An antibody Fv against a DUF433 domain-containing protein

The starting design was an antibody Fv modelled against a largely helical, acidic face of a DUF433 domain-containing protein from a Poribacteria bacterium. All structures and outcomes here were computed, so even the believable effects on binding remain unmeasured predictions.

Target: MKKSMNKVNKMPKRTYKRVNLGKYIVADPYICHGKPTFKGTRKMVHCLIEAFESGFSIDELVDEAELPRAAIVEAIELAAKAVKKYYSVPYPKPKPIEEVIKEEAASSGGVTAGDKG

Starting design: VH: EVQLQESGPSLVKPSQTLSLTCSVTGDSITRHFWSWIRKFPGNKLEYMGYISNKGKANYHPSLKSRISITRDTSKNQYYLQLNSVTTEDTATYYCASSRYGVWGAGTTVTVSS VL: DIVLTQSPATLSVTPGDSVSLSCRASQSVFPVVHWYQQKSHESPRLLIKYTYTLVSGIPSRFSGSGSGTDFTLSINSVETEDFGMYFCQQRMDKPPTFGGGTKLEIK

Binder residues are marked HC (heavy chain) or LC (light chain), and unmarked residues belong to the target. Numbering is sequential along each chain.

The Fv met the acidic residues with salt bridges: HC K54 to D59, HC R99 to D63, LC K94 to E60, LC R91 to E64 and LC K49 to E66. HC F33 and HC Y50 lay against the same acidic helix, while CDR-L1 and CDR-L2 covered the neighbouring surface from R42 to C47. Each variant was built on, and compared with, the best design so far, the incumbent.

LC M92I ranked far worse. The CDR-L3 methionine had rested against E64, and the variant could not be placed reliably on the target. A shorter, beta-branched side chain may have fitted poorly where a flexible one had been.

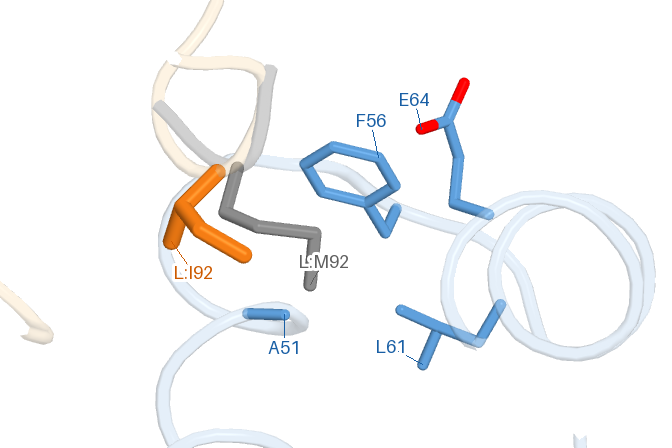
LC M92I laid onto the earlier pose near A51, F56, L61 and E64, with the old side chain gray, the new one orange and target residues blue. Here and below, any dashes link polar atoms that lie close in one sampled model; the text goes by what most predictions agree on, which may be fewer bonds.

HC K54R + LC Y50I + LC Y52I was predicted to diminish binding sharply. HC K54 had paired with D59, LC Y52 had leaned on R42, and LC Y50 had covered K43, A65 and E66 while hydrogen bonding to the E64 backbone. No dependable pose emerged. Losing both CDR-L2 rings was a plausible cause, though the edits were not separated.

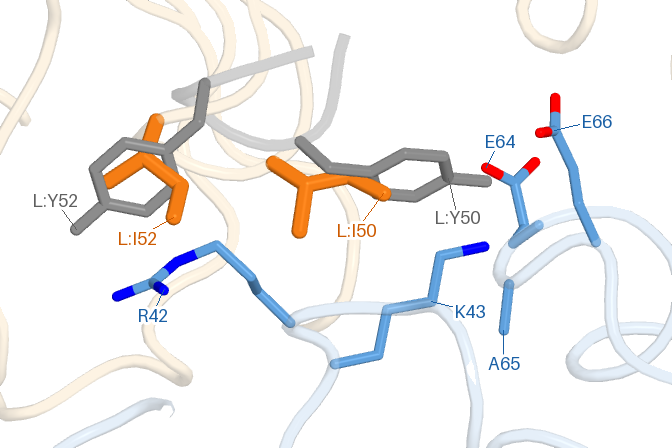
LC Y50I and LC Y52I beside R42, K43, E64, A65 and E66.

HC R99Y ranked about level with the incumbent, which stayed. The CDR-H3 arginine had bridged to D63 and touched E66, whereas tyrosine simply lay against D63. The LC D93 hydrogen bond to S54 also disappeared. A positive charge here was apparently dispensable in this background.

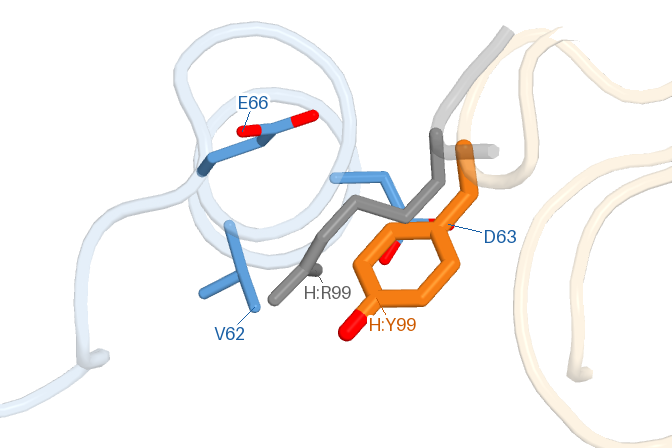
HC R99Y near V62, D63 and E66.

With HC N53S + LC F30H + LC D93G, predicted affinity was lower. HC N53 had made no consistent contact, LC F30 had sat against C47, and LC D93 had hydrogen bonded to S54. The new placement was too uncertain to interpret, although glycine may have loosened CDR-L3.

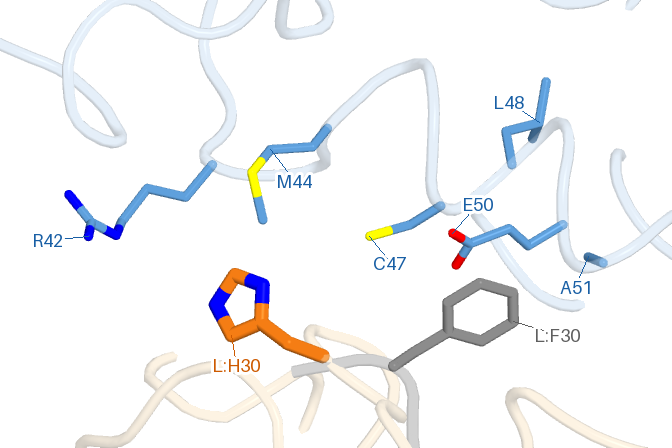
LC F30H near R42, M44, C47, L48, E50 and A51.

HC R99E was predicted to destabilize the complex severely, and its pose was unresolved. Glutamate replaced the partner of D63 with a like charge, close to E66 as well. Since neutral tyrosine had been tolerated, repulsion was a likelier explanation than the missing salt bridge alone.

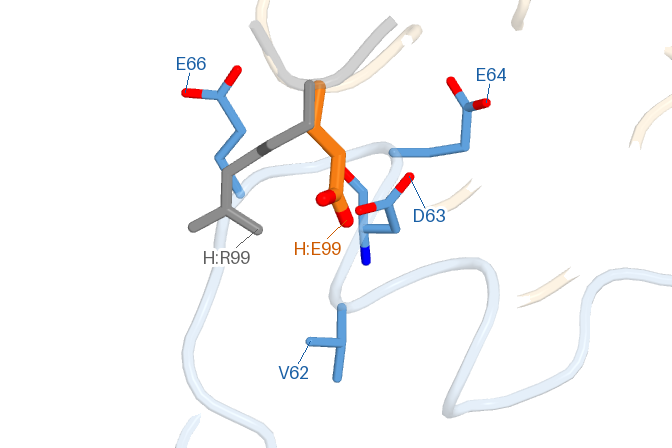
HC R99E laid onto the earlier pose near V62, D63, E64 and E66.

HC F33S ranked worse. The CDR-H1 ring had lain across E60 and D63, and the serine variant found no settled position. Serine was probably too small to cover the aliphatic parts of those side chains.

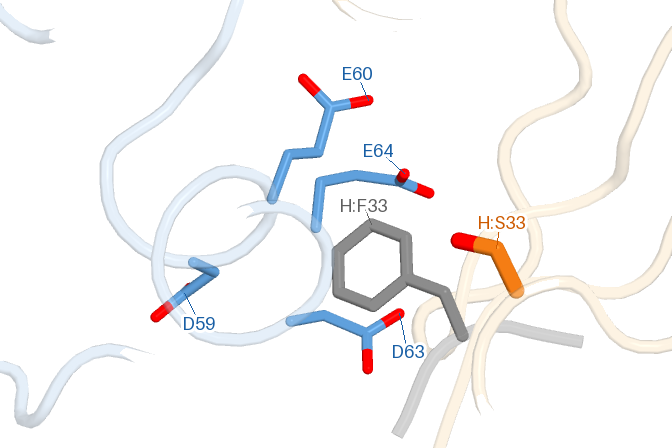
HC F33S near D59, E60, D63 and E64.

Predicted affinity was much lower for HC F33S + LC F30L + LC R91W. This repeated the loss of the HC ring, altered the contact with C47 and removed the CDR-L3 salt bridge to E64. The larger drop suggested an added cost from the LC edits, but no trustworthy pose showed how.

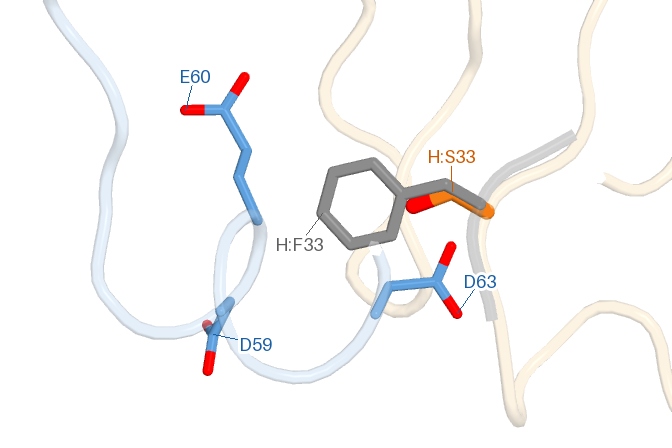
HC F33S laid onto the earlier pose near D59, E60 and D63.

HC S98G + LC F30M + LC Y52R ranked far below the incumbent. The original residues had, respectively, grazed E64, touched C47 and rested on R42. Arginine facing R42 could have been repulsive, though the variant's contacts could not be established.

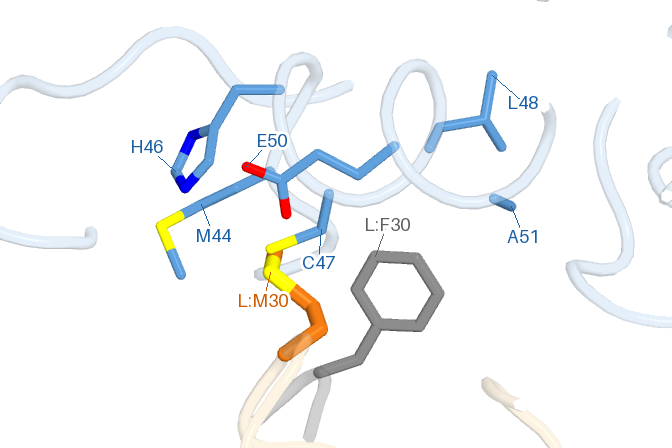
LC F30M laid onto the earlier pose near M44, H46, C47, L48, E50 and A51.

HC K54S was predicted to diminish binding, and the docking became uncertain. Serine has neither the reach nor the charge of the CDR-H2 lysine, so the likely loss was the salt bridge to D59.

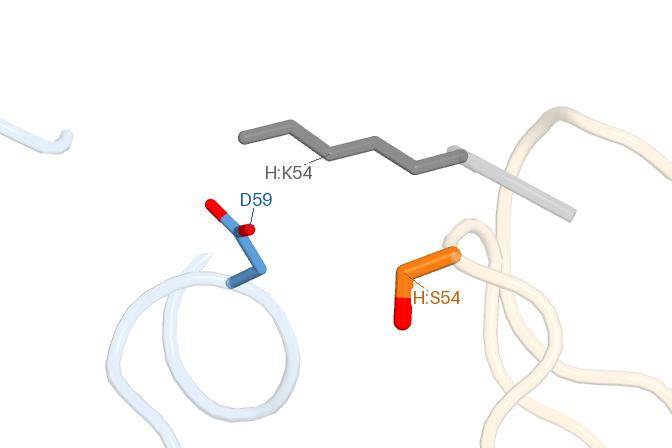
HC K54S beside D59.

HC K54R + LC P31F + LC M92Y ranked worse. Arginine kept the charge facing D59, but bulky rings replaced the proline against M44 and C47 and the methionine against E64. Crowding was conceivable, with no firm pose to confirm it.

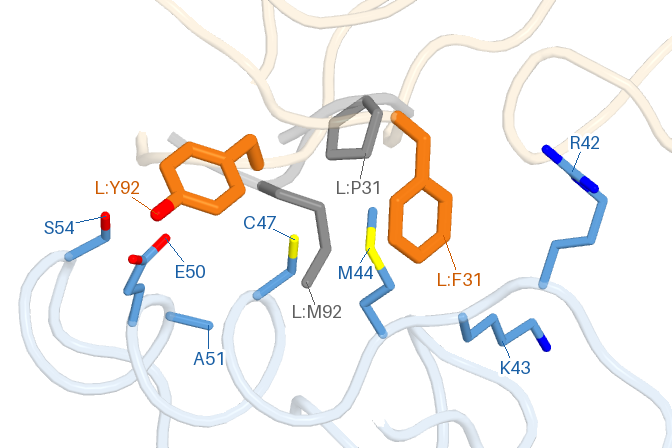
LC M92Y and LC P31F laid onto the earlier pose near R42, K43, M44, C47, E50, A51 and S54.

For HC K54R + LC P31A + LC R91W, predicted affinity fell steeply. Besides changing the partner of D59, it trimmed the residue against M44 and C47 and removed the charge paired with E64. Both variants carrying LC R91W fared very badly and lacked a credible pose, which implicated that edit without isolating it.

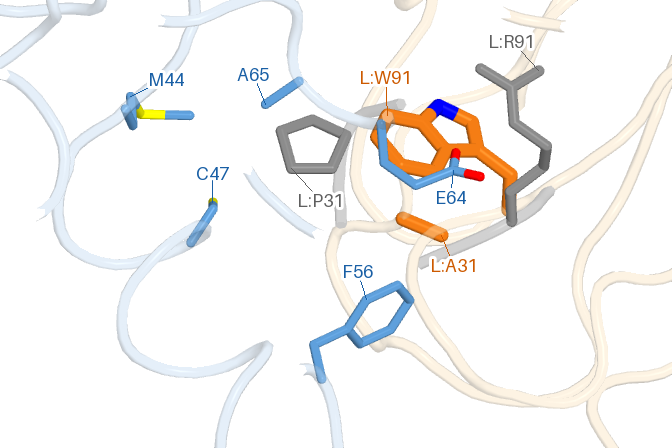
LC R91W and LC P31A laid onto the earlier pose near M44, C47, F56, E64 and A65.

HC F33W + HC S98N + LC K49F was predicted to destabilize the complex greatly. The HC edits enlarged side chains next to E60, D63 and E64, and the LC edit removed a framework salt bridge to E66. With the placement in doubt, crowding and lost charge could not be distinguished.

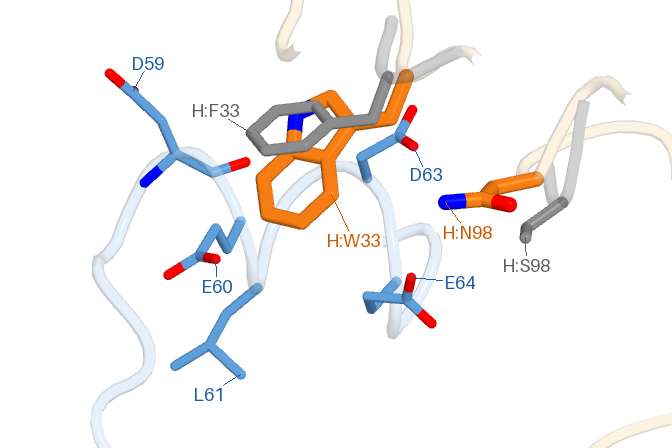
HC F33W and HC S98N laid onto the earlier pose near D59, E60, L61, D63 and E64.

LC Y50V ranked worse and gave no clear pose. Valine could hardly span K43, A65 and E66 as tyrosine had, and it has no hydroxyl to offer the E64 backbone. Both losses probably mattered.

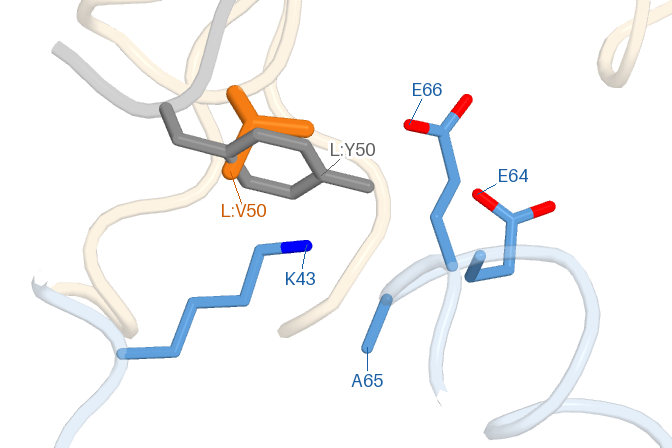
LC Y50V near K43, E64, A65 and E66.

LC F30H was predicted to boost binding and became the incumbent. Histidine touched C47 just as phenylalanine had, and the LC D93 hydrogen bond to S54 was lost, so the contacts did not explain the gain. The earlier setback with this edit presumably came from its companions or from the combination.

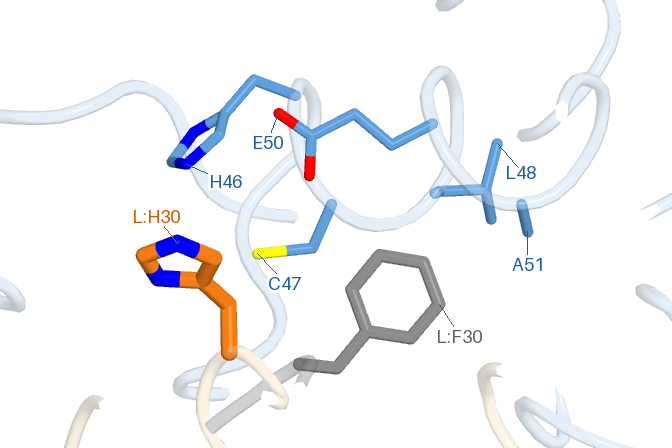
LC F30H near H46, C47, L48, E50 and A51.

HC R99Y + LC Y50M + LC K94I ranked far worse, with no reliable placement. In the new incumbent, HC R99 bridged to both D63 and E66, and LC Y50 also hydrogen bonded to E66. LC K94 paired with E60, lay on F56 and bonded to the G55 backbone. Stripping so many polar groups from an acidic interface was probably too costly.

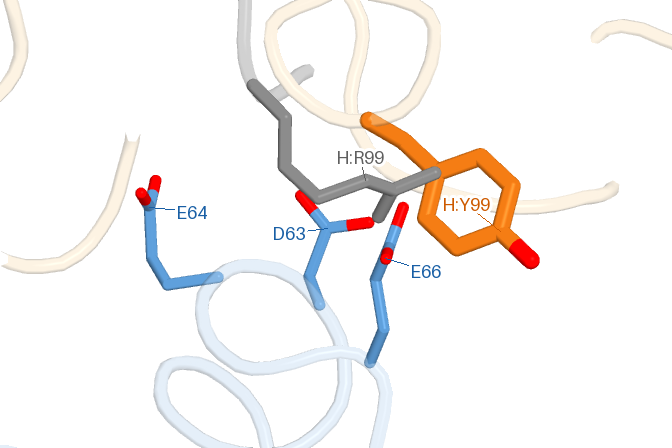
HC R99Y near D63, E64 and E66.

LC V32F was predicted to diminish binding drastically. The CDR-L1 valine had made no lasting contact, and the variant could not be positioned with any certainty. The larger ring may not have been accommodated with its surroundings unchanged.

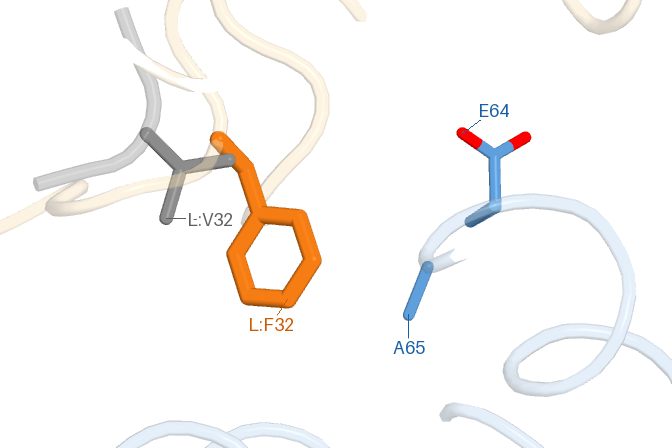
LC V32F near E64 and A65.

HC Y50K + LC V32F + LC D93K was predicted to stabilize the complex greatly and replaced the incumbent. HC Y50 had hydrogen bonded to E60, whereas lysine formed salt bridges with E60 and E64. LC D93 had only brushed S54, whereas lysine paired with E50. LC F32 now nestled against K43, C47, L48 and A65. Nearby, LC H30 left C47, LC P31 met K43, and LC K94 gained packing and a backbone hydrogen bond with S54. Since LC V32F alone had ranked so poorly, the added positive charge may have supported a pose with room for the ring, but no single edit could be credited.

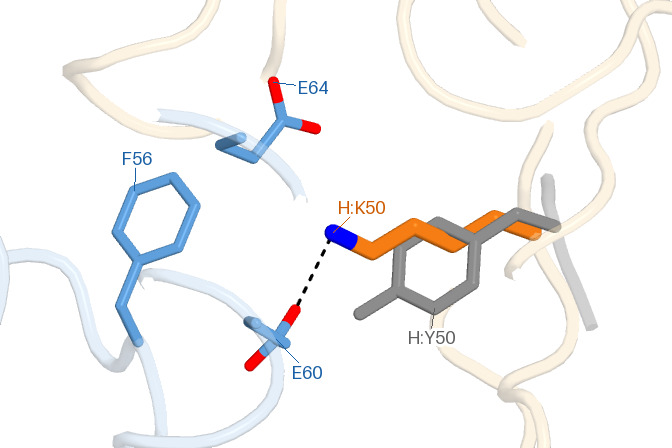
HC Y50K near F56, E60 and E64.

The best design overall thus carried HC Y50K + LC F30H + LC V32F + LC D93K. It ranked far better than the start, with moderate confidence in its modelled interface.

Final design: VH: EVQLQESGPSLVKPSQTLSLTCSVTGDSITRHFWSWIRKFPGNKLEYMGKISNKGKANYHPSLKSRISITRDTSKNQYYLQLNSVTTEDTATYYCASSRYGVWGAGTTVTVSS VL: DIVLTQSPATLSVTPGDSVSLSCRASQSVHPFVHWYQQKSHESPRLLIKYTYTLVSGIPSRFSGSGSGTDFTLSINSVETEDFGMYFCQQRMKKPPTFGGGTKLEIK

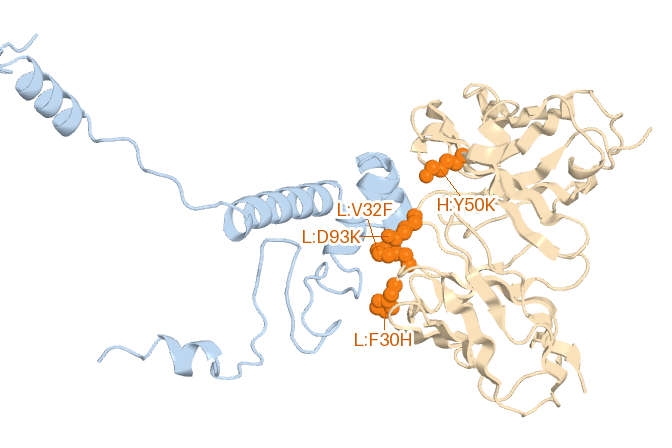
The whole final complex, with the target pale blue, the binder pale orange and side chains that differ from the start as orange spheres.

For this target, the predictions favored long, positively charged side chains facing the acids: HC K54 at D59, HC K50 and LC K94 at E60, HC K50 and LC R91 at E64, LC K93 at E50, and LC K49 at E66. HC R99 served D63 and E66, although tyrosine was tolerated there in the starting design. They also favored rings at HC 33 over the acidic helix and at LC 50 across K43, A65 and E66, histidine at LC 30, and a flexible methionine at LC 92, which ended up against A51 and L61. Phenylalanine at LC 32 was favored only alongside the new lysines. The predictions argued against an acid at HC 99, small replacements at HC 33, HC 54 or LC 50, isoleucine at LC 92, and added bulk at LC 32 on its own.